# Edits to a minibinder against Planctomycetota adenylate kinase

The target was adenylate kinase from Planctomycetota: MSKRRFPTVLLFGMPGVGKGTQGQLLGKIRGLFHLSTGAIFRSLADDTDDGRLVADCLGRGQLVPDDLTIEIWTHWLNAHIESGDFQPDRQVLLLDGIPRNVHQCERLNELIDVLQVIYLHPPSDEPIAQRLRQRALIEGRSDDADESIIRSRFEVYRHDTAPILNYYPTNLIHEIDPMGSPAEVLKRILERLIPVIVAVHGSTEEFDANESTPDDAK

Starting binder: MTPTERALDEALAEALKAMEENPEVFLAYDGDPPGPYRESDEAFADRQAPLIQRILTLAERVQQ

A model of the two together, with the target as the first chain:
């Protein structure tokens, strides 16, 4: 039976903005439960129905269809509620890598209540393209193939994923410049998350039992 | 600068140093197409959890 939808923050942005880096760091905050499509697929056991379905799709070189992705996502989330890993009364979902298109937004709307969209968006694509090219060089890829792959990733993003920004109300979308040190980007994201965390828990201080802070009349 | 602002700056500097010592984290895969995070990224984030939570608490206090 449908219950109250889970409070959720989306971590959104084009390939190469550092979304995965920030998601991993943010996911260590006790008031957040970070959930990524990659983590879901990596967690599937080969001897489960979901694991076999995903393995079959990937073994055939096929993308996992949207409806199957949502079904697997829902099963995984429910299992983690049952185990106590995700505590919906005390935690906000932080989603990374889903939704990837408007159809997925529509399917998830029955399950999640999106409170914010953290949109990592630089003023131009060139710094991001440079970051992806640098990554490819470290991994030993050829320059020509890497440029074509980068362009393809940007085109897929523009056609399939960027329209998500039109699905959610504009007042929920918070643009953050993802350029600069990863620590500065993290600080910018946390500043936007504080009102959400406070709304759920009343304060962030419950999560920092070991912090010693001077008495300060700020 | 208040003591809270100084503590926040120090925590951010500690986070930056940790990230500089693990530069591959900065280039982590962004899930396009969907794919797994590398396990080294997750292990790094686990080690930083107390620092990340401290930064959150300090940032809340500075905003107040």

All structures and binding outcomes described here came from computational prediction, not from measurement.

## Helix 3 and the edge of helix 2

The first design made the edit L58F in binder helix 3, where Leu58 had no consistent contact with the target. Predicted affinity was lower than for the starting sequence, which remained the parent. The variant could not be placed reliably on the target, so no contacts explained the loss.

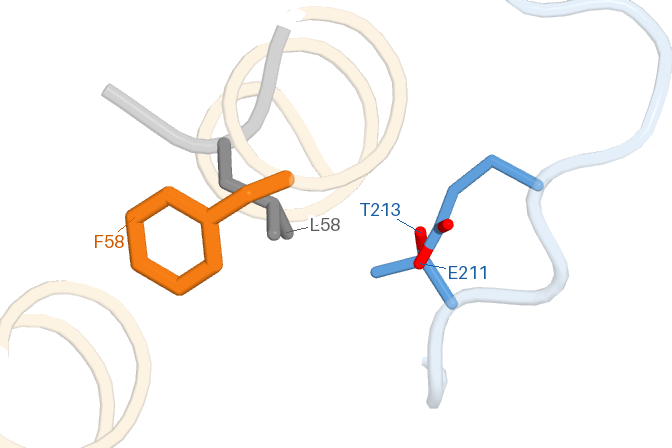
L58F laid onto the parent's pose, with the old side chain gray, the new one orange, and target Glu211 and Thr213 blue. Dashes in these pictures mark polar contacts in a single prediction; the description keeps to bonds found in a majority of the models.

L27Y+R54N came next. In helix 2, Leu27 had rested on target Arg131 and hydrogen-bonded through its backbone to Arg135, while Arg54 in helix 3 had grazed target Asp208. Predicted binding was reduced, and no dependable binding mode emerged. Tyrosine may have been too bulky for the site, but the loss could not be assigned to either edit.

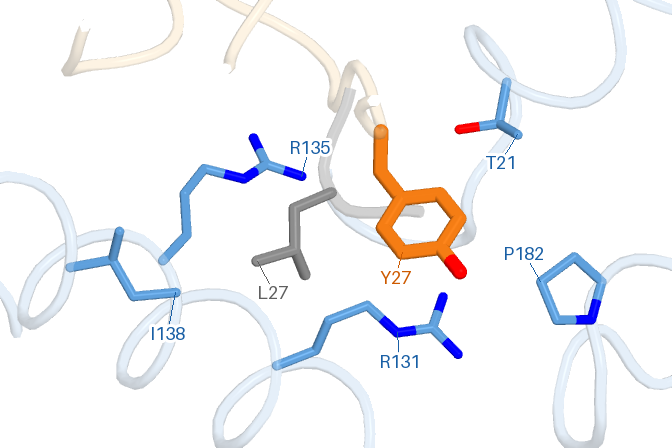
L27Y laid onto the parent's pose, near target Arg131, Arg135 and Ile138.

Q53E put a negative charge on helix 3, where Gln53 had lain against target Arg30. The edit was predicted to diminish binding. A glutamate might have paired with that arginine, but the binder's placement became uncertain, leaving the cause unresolved.

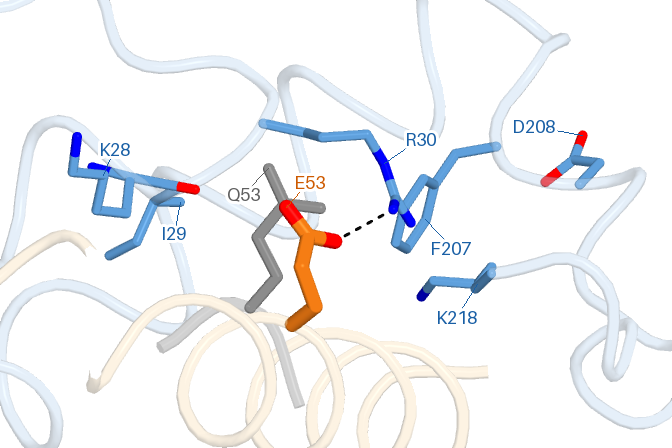
Q53E with target Lys28, Ile29, Arg30 and Asp208.

L56A shortened a helix 3 leucine that had touched target Ile29, Leu190, Ile194, Ile197 and Thr204. Predicted affinity was much higher, and this design became the parent. Ala56 kept only the Ile29 contact, and the binder shifted. Its Leu27 reached target Ile138, its Ala28 met target Arg131, and its Tyr29 formed a backbone-to-backbone hydrogen bond with target Gly20. Although leucine suited the hydrophobic patch chemically, its bulk may have kept the rest of the binder from seating well.

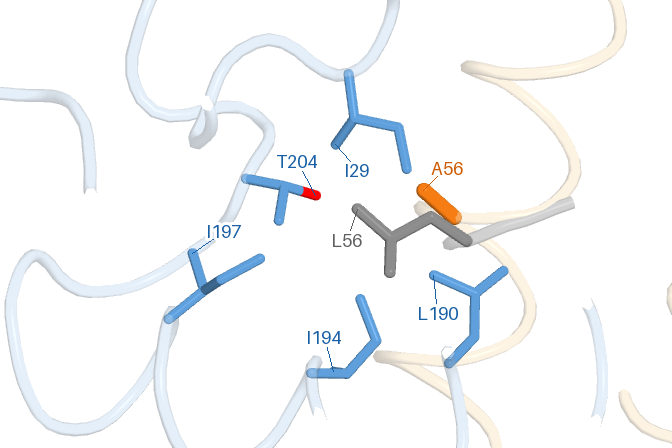
L56A among target Ile29, Leu190, Ile194, Ile197 and Thr204.

## Around target Pro182, Leu190 and Ile194

On the L56A parent, M19S replaced a helix 1 methionine that had spanned target Leu25, Pro182 and Ala183. Predicted binding was sharply reduced. Ser19 reached only Pro182, and binder Ala28 and Tyr29 lost their recently gained contacts. A short polar side chain probably could not cover this nonpolar surface.

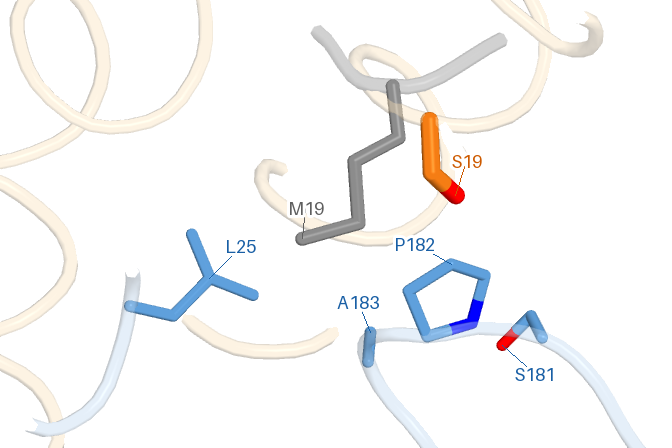
M19S beside target Leu25, Ser181, Pro182 and Ala183.

Y37F+E60D changed both ends of helix 3. Tyr37 had lacked a stable partner, whereas Glu60 had lain against target Ile194 and Val198 and hydrogen-bonded to Ser203 and Thr204. The pair was expected to reduce affinity. Phe37 picked up target Arg42, but Asp60 retained only Ile194. Aspartate, a methylene shorter, plausibly could not reach the hydrogen-bond partners, though that edit was not tested alone.

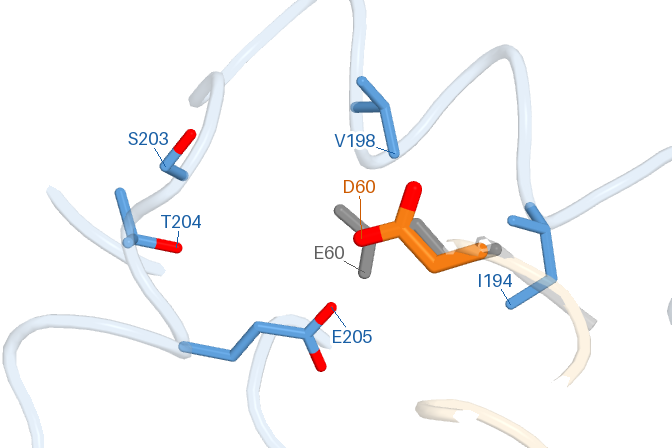
E60D with target Ile194, Val198, Ser203 and Thr204.

I55L moved a side-chain branch in helix 3, where Ile55 had only brushed target Leu190. Predicted affinity was much lower. Leu55 lightly touched target Leu186 and Leu190, while binder Leu27, Ala28 and Glu42 lost contact with target Ile138, Arg131 and Gln24, respectively. The local contacts hardly explained so large a drop, but the altered shape may have disturbed how the helix sat.

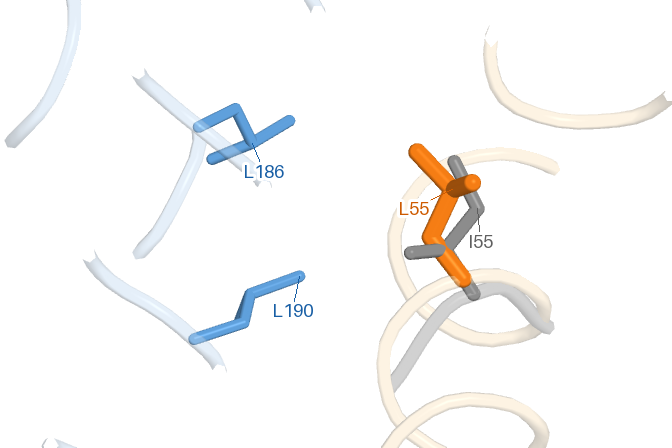
I55L next to target Leu186 and Leu190.

F26H placed a more polar ring in helix 2, where Phe26 had covered target Ser181 and Pro182. Predicted binding was essentially unchanged, and the parent was kept. The binder shifted, leaving His26 just within reach of target Thr21. Helix 2 lost contacts while helix 1 gained others at target Ser181 and Ala183, which may have balanced out.

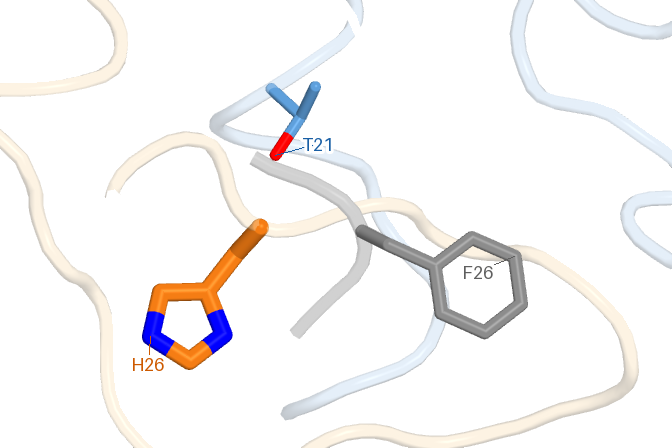
F26H near target Thr21, with the parent laid onto the new pose.

A28Y+I55L enlarged Ala28, a helix 2 residue touching target Arg131, and repeated the edit beside target Leu190. The combination was predicted to diminish binding. Tyr28 contacted target Arg131 and Pro182, and Leu55 again grazed target Leu186 and Leu190. The loss was smaller than with I55L alone, suggesting that the larger ring compensated in part.

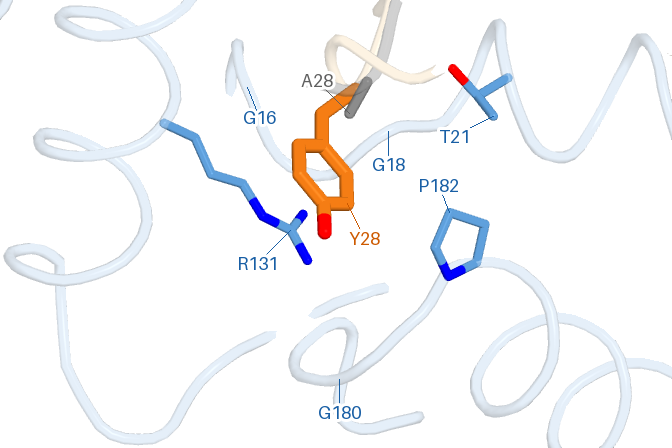
A28Y with target Gly16, Thr21, Arg131 and Pro182.

## Helix 1 and the binder's middle segment

In L16F+D46P, Leu16 of helix 1 had skimmed target Ser181 and Ala183, and Asp46 of helix 3 had formed a salt bridge with target Lys28. Predicted binding was greatly reduced, and the complex had no trustworthy arrangement. Proline removed the charge and probably disrupted the helix, since it lacks a backbone amide hydrogen. A penalty from Phe16 could not be excluded.

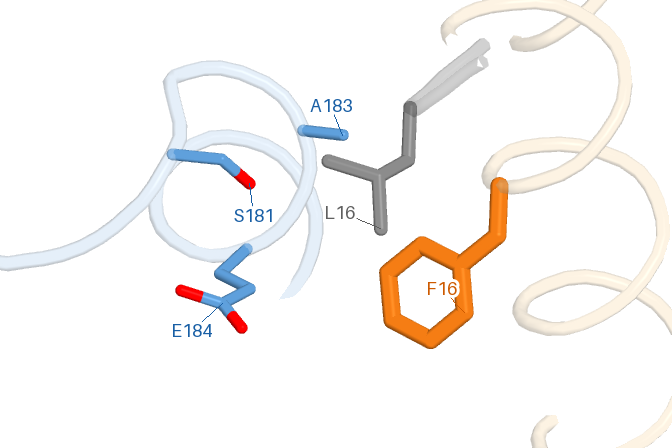
L16F laid onto the parent's pose, by target Ser181, Ala183 and Glu184.

Y29S removed a ring from helix 2, where Tyr29 had leaned on target Gly20 and made backbone-to-backbone hydrogen bonds with it and Thr21. Predicted affinity stayed about level, so the edit was dropped. Ser29 hydrogen-bonded to target Arg135 instead, apparently an even exchange of polar contacts.

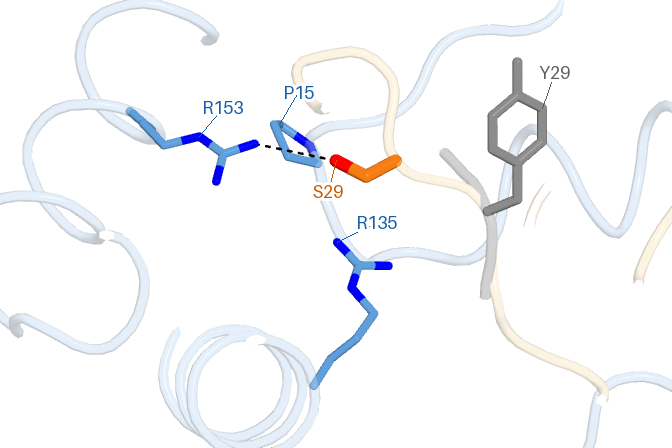
Y29S with target Pro15, Arg135 and Arg153, the parent laid onto the new pose.

L16Q+F26M edited Leu16, at the fringe of target Ser181 and Ala183, along with Phe26, which had sat on target Ser181 and Pro182. The pair was predicted to boost binding, and both edits joined L56A in the parent. Gln16 lay against target Ala183 and hydrogen-bonded to its backbone, while Met26 kept the Pro182 contact. Either the amide's new bond or methionine's flexible fit could have helped.

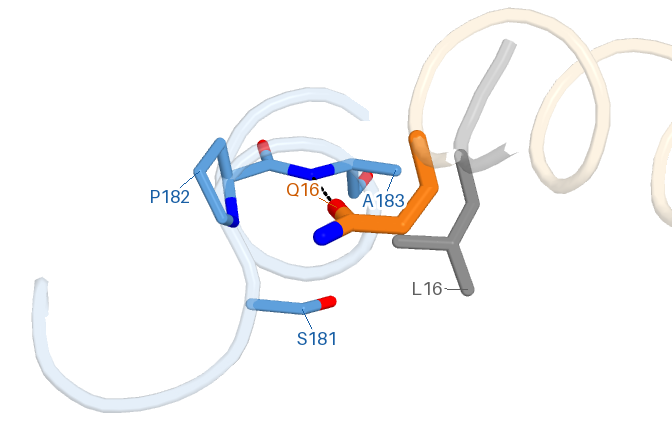
L16Q beside target Ser181, Pro182 and Ala183.

L12V+D32W followed. Leu12 in helix 1 had contacted target Ala183 and Lys187, and the loop residue Asp32 had formed a salt bridge with target Arg153. Predicted binding was little changed, and neither edit was retained. Val12 held the same partners, whereas Trp32 merely grazed target Pro15. The salt bridge seemed dispensable here, although a new contact between binder Leu8 and target Lys187 may have masked a cost.

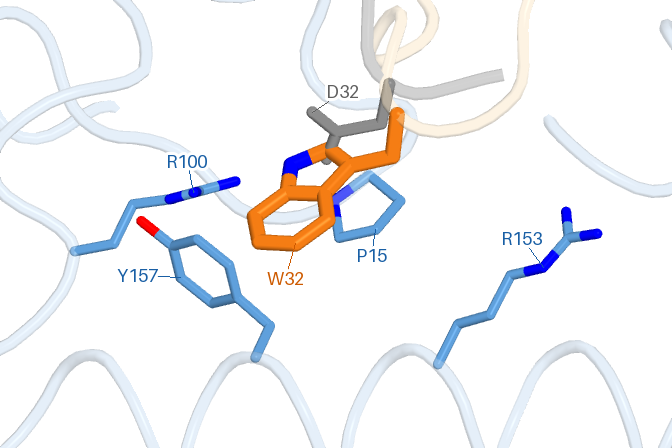
D32W with target Pro15, Arg100, Arg153 and Tyr157.

A15L+D41A enlarged Ala15 in helix 1, which had made no lasting target contact, and trimmed Asp41 in helix 3, which had hydrogen-bonded to target Thr21. Predicted binding was improved, and both edits were carried forward. Leu15 just reached target Leu186, and Ala41 stayed loosely near Thr21. Added nonpolar surface or removal of a partly buried charge might have accounted for the gain, but these faint contacts did not settle it.

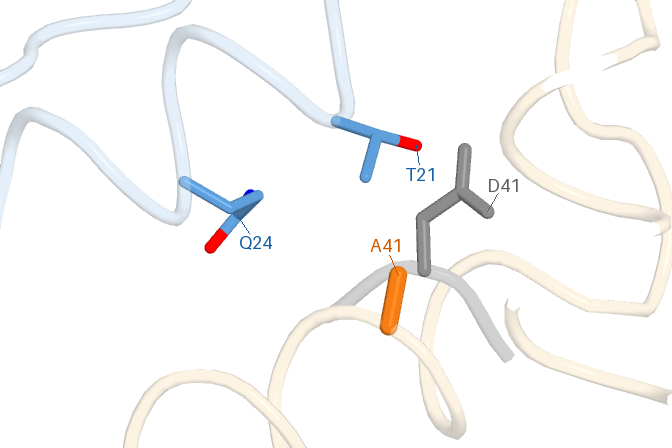
D41A next to target Thr21 and Gln24.

## Along helix 3 and beside target Ala183

On this parent, A28S+T57Y altered Ala28 in helix 2, now lightly touching target Thr21, and Thr57 in helix 3, which had rested on target Glu205. Predicted affinity was lower. Ser28 hydrogen-bonded to Thr21 and Tyr57 met target Phe207, but binder Tyr37 and Ile52 lost target Arg135 and Ile29, respectively. Those losses may have outweighed the new contacts.

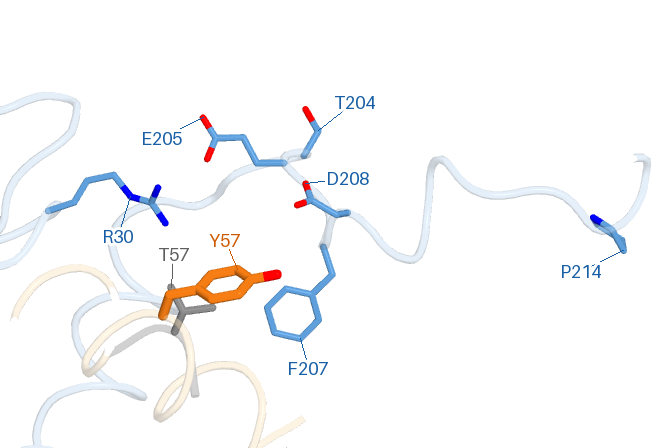
T57Y among target Arg30, Thr204, Glu205 and Phe207.

Q16L+A49S restored leucine where Gln16 had contacted target Ser181 and bonded to the Ala183 backbone, and added a hydroxyl to Ala49, which faced target Lys28 from helix 3. Predicted binding was about the same, so the parent stood. Leu16 lay on target Ser181 and Pro182, and Ser49 kept Lys28. Nonpolar contact may have substituted for the lost hydrogen bond.

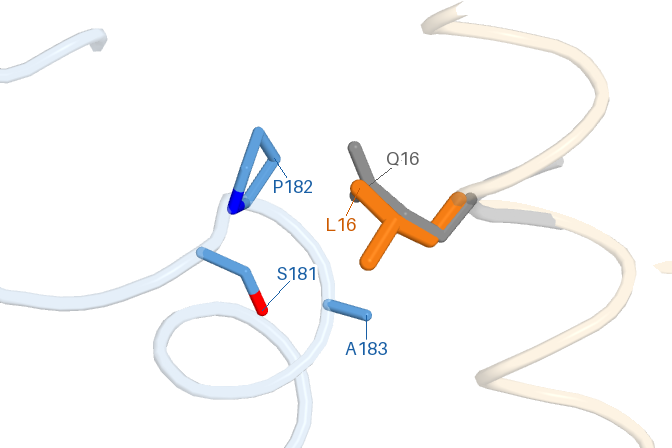
Q16L from the paired edit, with target Ser181, Pro182 and Ala183.

L12A+I52Q changed Leu12, set against target Ala183 and Lys187, and Ile52 in helix 3, set against target Leu25, Lys28 and Ile29. The design was expected to reduce affinity greatly. Ala12 kept only Lys187, while Gln52 retained its neighbours, added target Leu186 and hydrogen-bonded to the Leu25 backbone. The binder shifted, breaking helix 2's backbone bonds to target Arg135 and Gly18. Burying an amide among hydrophobic residues and thinning the helix 1 contact were both plausible causes.

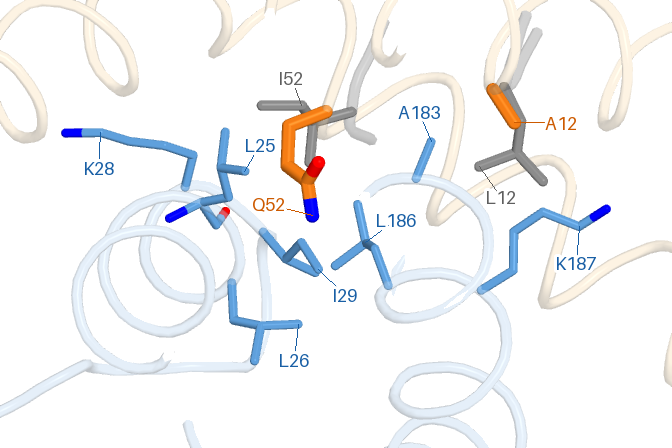
I52Q and L12A with target Leu25, Lys28, Ile29, Ala183, Leu186 and Lys187.

Q16L alone removed the helix 1 amide that had touched target Ser181 and bonded to the Ala183 backbone. Predicted affinity was effectively unchanged, and the parent was kept. Leu16 again rested on target Ser181 and Pro182. The hydrogen bond thus appeared unnecessary in this background, hinting that F26M had mattered more in the earlier pair, although it was never tested alone.

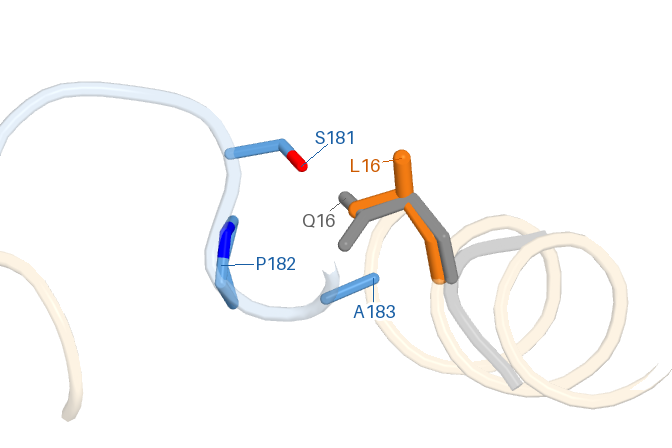
Q16L alone, with target Ser181, Pro182 and Ala183.

## The whole interface

The best design was A15L+L16Q+F26M+D41A+L56A, with a confidently modelled interface and much higher predicted affinity than the start.

Its sequence: MTPTERALDEALAELQKAMEENPEVMLAYDGDPPGPYRESAEAFADRQAPLIQRIATLAERVQQ

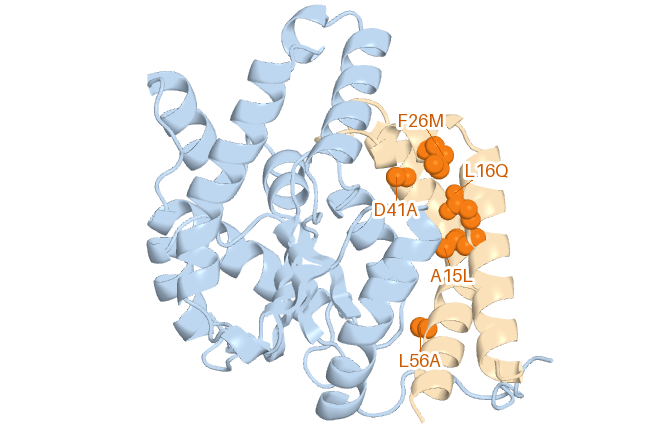
The final complex, with the target pale blue, the binder pale orange, and side chains that differ from the start as orange spheres.

The predictions favored a binder whose helix 3 lay along target Leu25, Lys28 and Ile29 and continued toward Leu190 and Ile194. The clearest preferences on that helix were small alanine over leucine at 56, isoleucine over leucine at 55, and neutral glutamine over glutamate at 53. Paired edits suggested, less firmly, keeping binder Ile52 hydrophobic, Asp46 paired with target Lys28, and Glu60 long enough to reach target Ser203 and Thr204.

Around target Pro182 and Ala183, the predictions favored a long nonpolar residue at binder position 19, and accepted leucine or valine at 12 and glutamine or leucine at 16. Binder Met26, Leu15 and Ala41 were favored only as members of pairs. In the best design, the backbones of binder Leu27 and Tyr29 held helix 2 to target Arg135 and Gly18.

The changes to avoid were those accompanying the largest predicted losses: serine at 19, leucine at 55, proline at 46 with phenylalanine at 16, and glutamine at 52 with alanine at 12. Overall, the predictions seemed to favor side chains that let the whole binder seat well over those that simply added local contacts.